User: What chemical problem does this site on the PIN domain-containing protein from an unclassified Symploca pose for a minibinder?

Target: MSNKKITAVLDACVLHPAPVRDLFMQVALQRIFRPRWTTRIHEEWIRSVLERKPHLSRERLQRTSSLMNENVIGCLVENYEYHIEKIVLPDPDDRHVVAAAIQSHSDVIVTTNLKDFPRDVLNGYGLSVQHPDEFLLMLRKAYPNEFVMAVSLQRRSLKKPPMNREEFLNTLWRSDLKRVVKSLEDEEF

Starting binder: NDSGYTDKEKAEKLGKALKKMVKDYKKAKTKEAKEDVVDATVDYASEIGVDRAYANKKALALVQ

Co-folded model of the target and the binder:
Amino acid sequence: MSNKKITAVLDACVLHPAPVRDLFMQVALQRIFRPRWTTRIHEEWIRSVLERKPHLSRERLQRTSSLMNENVIGCLVENYEYHIEKIVLPDPDDRHVVAAAIQSHSDVIVTTNLKDFPRDVLNGYGLSVQHPDEFLLMLRKAYPNEFVMAVSLQRRSLKKPPMNREEFLNTLWRSDLKRVVKSLEDEEF
Amino acid sequence: NDSGYTDKEKAEKLGKALKKMVKDYKKAKTKEAKEDVVDATVDYASEIGVDRAYANKKALALVQ
Repeated sequence: MSNKKITAVLDACVLHPAPVRDLFMQVALQRIFRPRWTTRIHEEWIRSVLERKPHLSRERLQRTSSLMNENVIGCLVENYEYHIEKIVLPDPDDRHVVAAAIQSHSDVIVTTNLKDFPRDVLNGYGLSVQHPDEFLLMLRKAYPNEFVMAVSLQRRSLKKPPMNREEFLNTLWRSDLKRVVKSLEDEEF
Repeated sequence: NDSGYTDKEKAEKLGKALKKMVKDYKKAKTKEAKEDVVDATVDYASEIGVDRAYANKKALALVQ
């Protein structure tokens, strides 16, 4: 019971694209859900970014991960590794994400790689799994004013270059947040 | 929301809530209980018409 917010582990694939990562952070700053991640999750998304864009600064990306940790109380999960050996998944390299969710008493794992987290397996740990589009849409429905505020703050934070509303929504659309984008078509932000 | 409070009233109510939050935060024994305290404070701030992101920033500055 209570006013407790949903606790969600964010997989590296969610944090890899900057527009999705930034939206999740703005939503987290509204305190309408509790994000969770690990240093390994940070290392994975940073490595993935640098593989695609090797000219970017690792040090700046690491500073971004540190700021993420500093801006949300309790987001960094530690001491989860001992769960890994007991977890069975299609890809054993994904077990650390489930281990983090177990250790942090999370409700859901948010990931684009739904096949890697079979629902029946996760249900055995008391966990659900959701695509970021599904998860964010659920939050928008539950906290409509707070969600729109988060979107507004994200768009207005973009300075290099500034984005108008349509450019911003197209960026989210290309990031596979199609249902979220459709839900925002009649909103001002 | 439109709580009907003036900006002065919102500032006074938020200030009292933040003072209580600091005390409750220090008494909280678990990481999750600490989060519950901050969430309740930000939820209250929202109910009285204060922006959640602003309230969250003020709350974090007092407990970190």

Model: It mixes charge with grease. The target's basic K5, R31, R34 and R36 share the site with nonpolar L29, I73 and M149, acidic E146 and exposed loop backbone. A binder has to cover this surface while replacing the water around its polar groups. All structures here, and all verdicts on whether an edit helps, harms or spares binding, are computed rather than measured.

User: The binder's E35, in helix 2, forms salt bridges with target R34 and R36 and rests against I73. What is your best estimate for E35W?

Model: Binding weakens greatly, by this estimate. Tryptophan lies against target I73 and hydrogen-bonds to its backbone, but both salt bridges go, as does the binder K31 hydrogen bond to target L76. The new contacts apparently cannot replace the charge pairing.

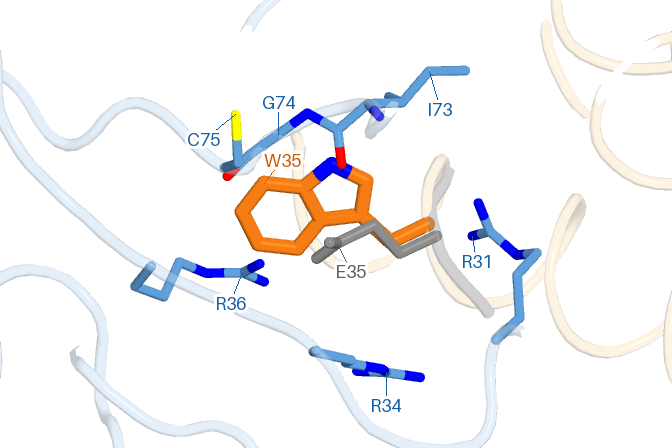
E35W near target R34, R36 and I73, with the old side chain gray, the new one orange and target residues blue. Each close-up shows one of several predicted models, with close polar atoms joined by dashes; the text follows the consensus of the predictions, so the two can differ.

User: Rank E35A, which trims that same bridging glutamate, against the current lead.

Model: The lead, still the starting design, is predicted to bind far more strongly. Alanine only grazes target R31 and R34, and binder K31 again loses its hydrogen bond. Excess bulk therefore seems an incomplete explanation for the tryptophan result.

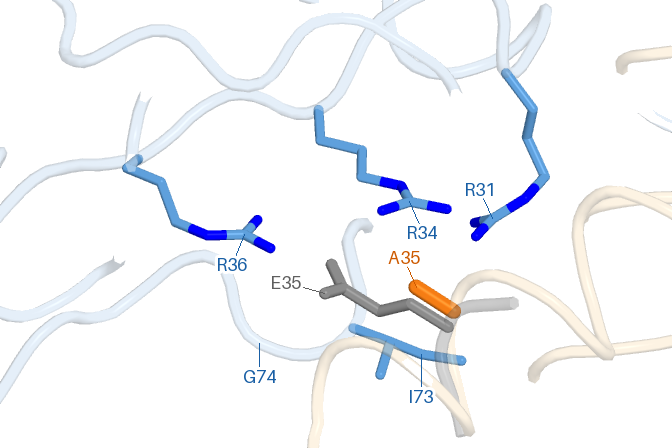
E35A near target R34, R36 and I73.

User: Binder E32, also in helix 2, only brushes target R34. Before I order E32I, does it hurt?

Model: Yes, predicted binding suffers badly, and the variant has no reliable placement on the target. So faint an original contact does not explain this.

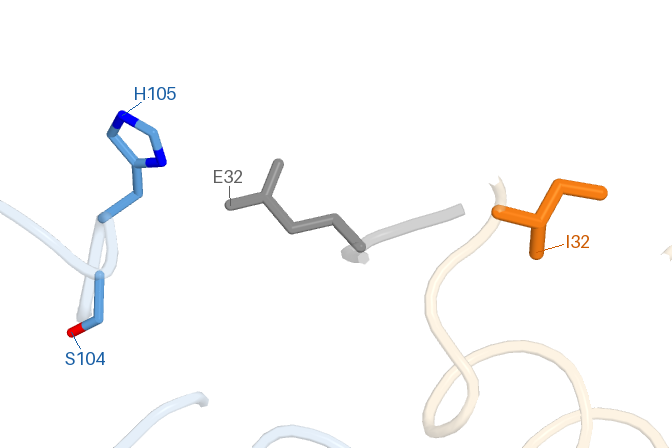
E32I, overlaid on the earlier design's pose, near target S104 and H105.

User: Binder R52, in helix 3, lies against target Q30 and E146, hydrogen-bonding to the backbone of the first and forming a salt bridge with the second. Does R52Y strengthen, weaken or preserve binding?

Model: It weakens it sharply, by this estimate, leaving no trustworthy pose. Tyrosine can donate a hydrogen bond, but probably cannot match arginine's flexible reach and positive charge.

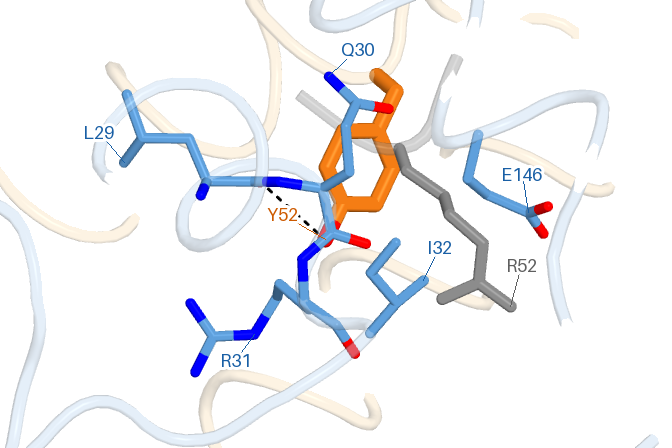
R52Y near target Q30, R31 and E146.

User: Binder D39, in helix 2, forms salt bridges with target R31 and R34. Which binds better, D39P or the lead?

Model: The lead, by a wide predicted margin; the variant's position is uncertain. Proline removes the charge and tends to break helices, and either could be responsible.

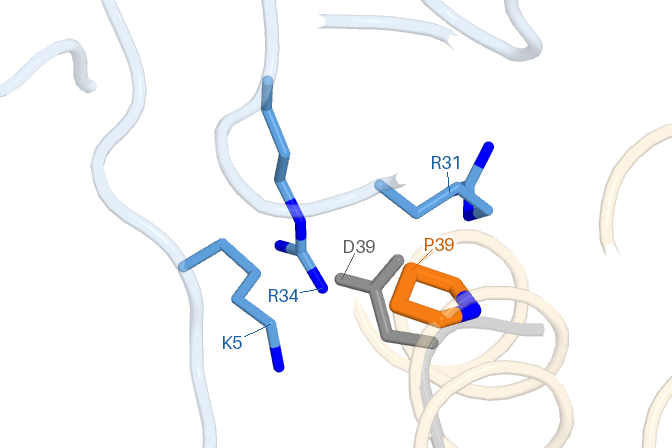
D39P, overlaid on the earlier design's pose, near target K5, R31 and R34.

User: Would R52H hurt, replacing the arginine that holds target Q30 and E146?

Model: Yes, severely in the prediction, with no dependable pose. Histidine is shorter and mostly neutral, so it likely cannot span those partners.

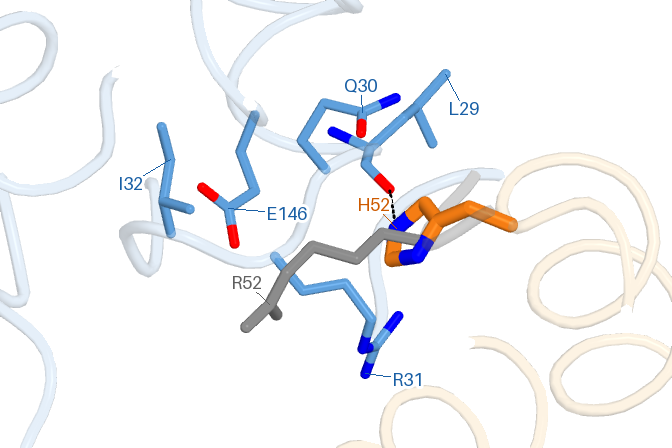
R52H near target Q30, R31 and E146.

User: What is your estimate for E35R, reversing the charge that pairs with target R34 and R36?

Model: Weaker binding, by this estimate. The binder adopts a different pose, in which the new arginine has no lasting target contact. Repulsion from the target's arginines is a plausible cause.

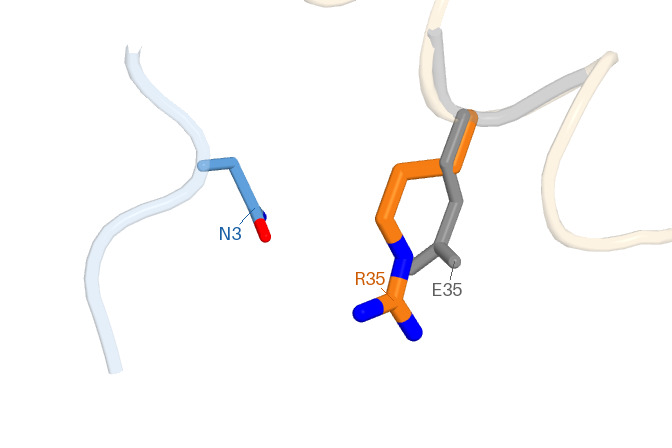
E35R near target N3, with the old binder overlaid on the new pose.

User: How does E35M rank, with methionine replacing the glutamate beside target R34, R36 and I73?

Model: The lead is expected to bind much more strongly, and the variant finds no convincing pose. Methionine offers length and flexibility, but presumably misses the negative charge.

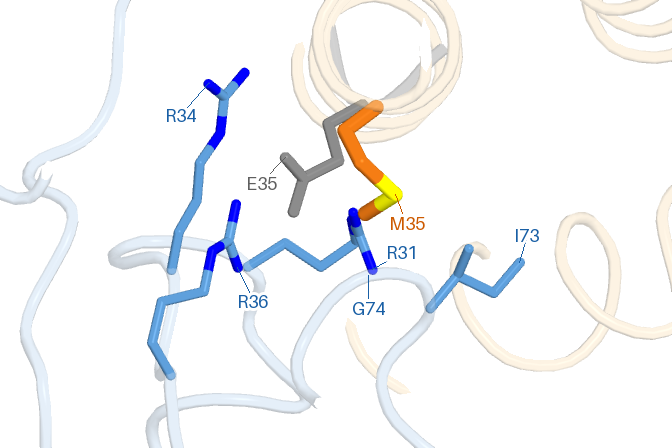
E35M near target R34, R36 and I73.

User: Before I order R52V, is there harm in swapping out the contact with target Q30 and E146?

Model: Yes, predicted binding falls steeply, and the pose is unresolved. Valine is short and has no side-chain donor, so it probably serves neither partner.

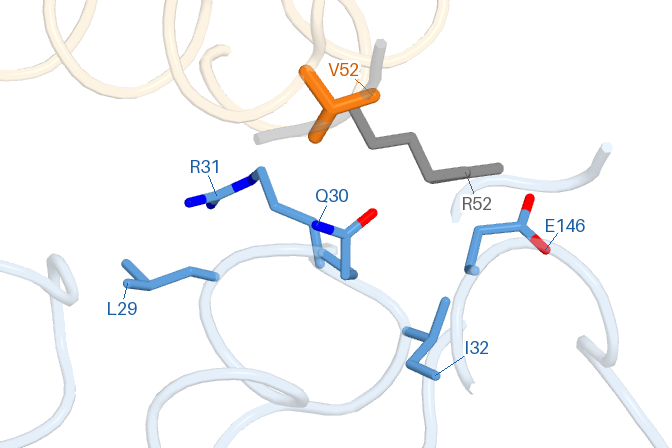
R52V near target Q30, R31 and E146.

User: And your estimate for R52Q, at that same link to target Q30 and E146?

Model: It weakens binding greatly, by this estimate, again without a credible pose. Even a flexible donor falls short, suggesting that arginine's length, charge and multiple donors matter in some combination.

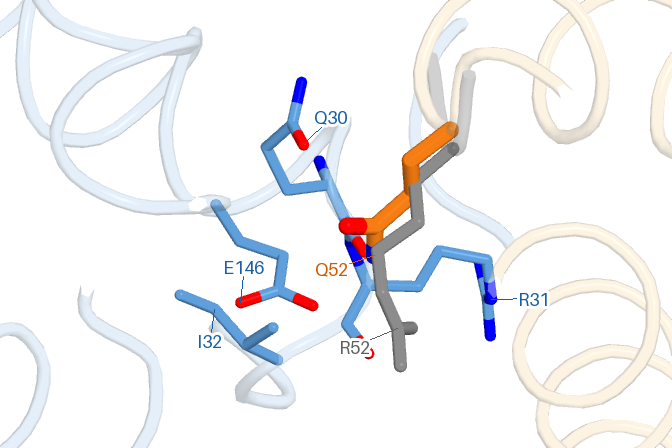
R52Q, overlaid on the earlier design's pose, near target Q30, R31 and E146.

User: Binder V38, in helix 2, nestles against target R31 and I73. Rank V38I against the lead.

Model: The variant appears stronger in the prediction and becomes the current lead. Isoleucine rests on target R31, though the I73 contact drops out in this model. Its extra carbon may fill space better, but the contacts alone don't explain the gain.

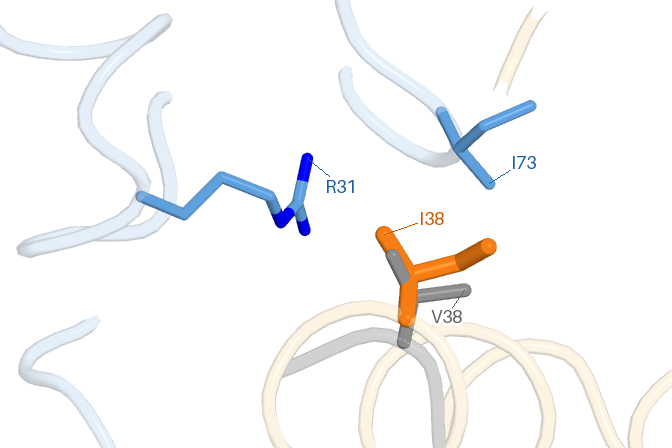
V38I near target R31 and I73.

User: Binder D51, in a loop, just skims target Q30 and M149. Does adding D51E hurt?

Model: No, it is predicted to help, and the lead now carries V38I and D51E. Glutamate hydrogen-bonds to target Q30 and leans on M149. With the charge unchanged, the added reach is the likely reason.

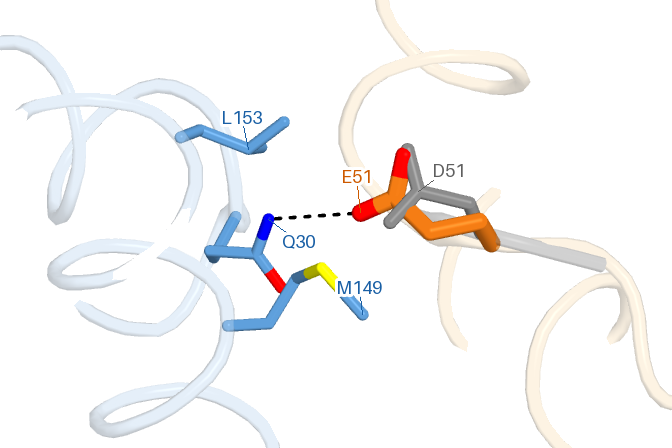
D51E near target Q30, M149 and L153.

User: In this lead, binder E35 still pairs with target R34 and R36. What do you estimate for E35Q?

Model: Much weaker binding, by this estimate, and no reliable pose. Glutamine keeps nearly the same shape without the charge, making this the clearest sign that the carboxylate matters.

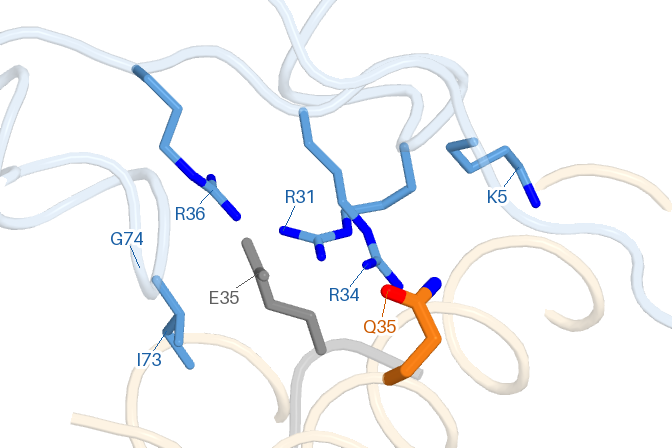
E35Q, overlaid on the earlier design's pose, near target R34, R36 and I73.

User: Binder N56, in helix 3, sits against target R31. Which is stronger, N56D or the lead?

Model: The lead is predicted to bind far more strongly. Aspartate keeps the contact and adds a salt bridge to target R31, so the contacts don't account for the loss. Perhaps burying a charge here costs more than the pairing returns.

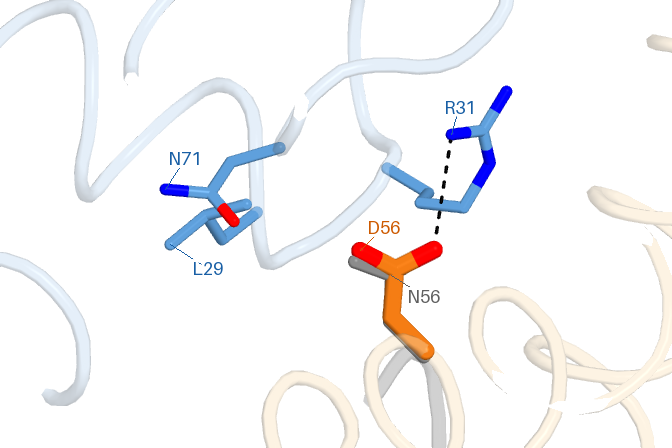
N56D near target L29, R31 and N71.

User: Would N56Y hurt, replacing that same asparagine against target R31?

Model: No, it helps in the prediction and joins V38I and D51E in the lead. Tyrosine contacts target L29, R31 and I73 and hydrogen-bonds to the backbone of N71 and I73. A ring with a polar tip seems to suit this mixed patch.

Elsewhere, binder D39 settles against target R31, and binder K31 gains a hydrogen bond to the target G74 backbone while nearing the like-charged R36. Binder R52 loses its salt bridge to target E146, so that pairing alone is unlikely to explain why arginine matters there.

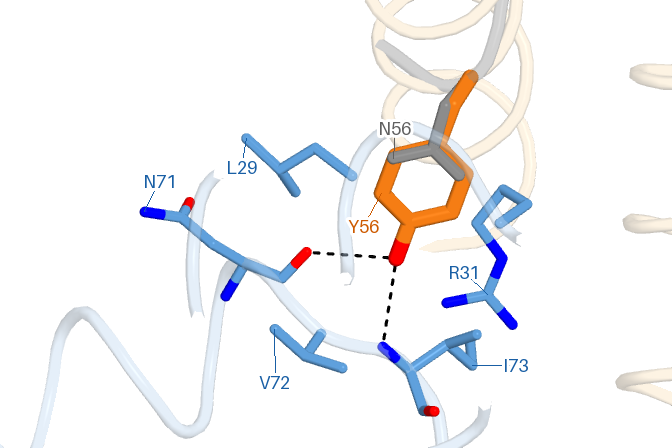
N56Y near target L29, R31, N71 and I73.

User: Binder T30, in a loop, has no persistent target contact. Your estimate for T30S?

Model: It roughly preserves binding, by this estimate, and the lead stays unchanged. Serine also stays clear of the target, so the lost methyl probably matters little.

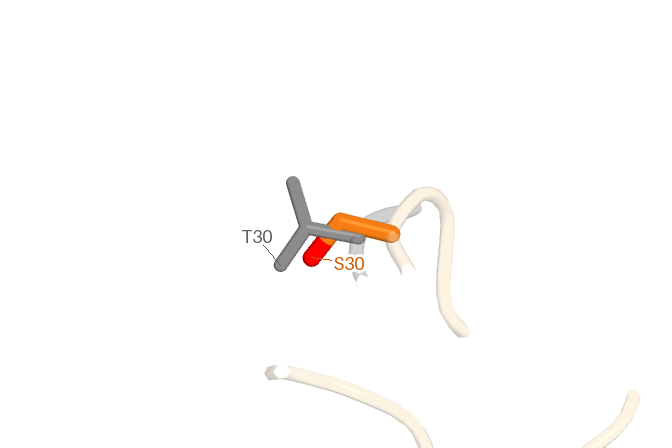
T30S, with no target residue close enough to draw.

User: Which design comes out best overall?

Model: The one combining V38I, D51E and N56Y. It is predicted to bind far better than the start, with a confidently modelled interface.

Final binder: NDSGYTDKEKAEKLGKALKKMVKDYKKAKTKEAKEDVIDATVDYASEIGVERAYAYKKALALVQ

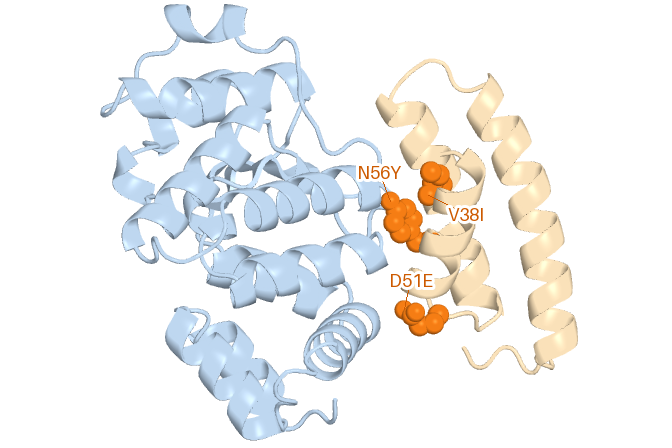
The final complex, with the target pale blue, the binder pale orange and side chains that differ from the start as orange spheres.

User: So what does this target want from a binder?

Model: The predictions favor an acidic helix face toward the target's basic residues. In the final model, binder E35 pairs with target R36, and binder D39 with target R31 and R34. Binder D36 and D43 add salt bridges, though neither is tested by an edit.

They also favor arginine at binder position 52, donating hydrogen bonds to the target's Q30 and R31 backbone, and glutamate at 51, reaching target Q30 and M149. Isoleucine at binder position 38, which touches target I73 in the final model, and tyrosine at 56 cover the greasier patch.

They argue against neutral or positive residues at binder position 35, replacing R52, proline at 39 and isoleucine at 32. They also disfavor aspartate at 56, where even a new salt bridge accompanies much weaker predicted binding.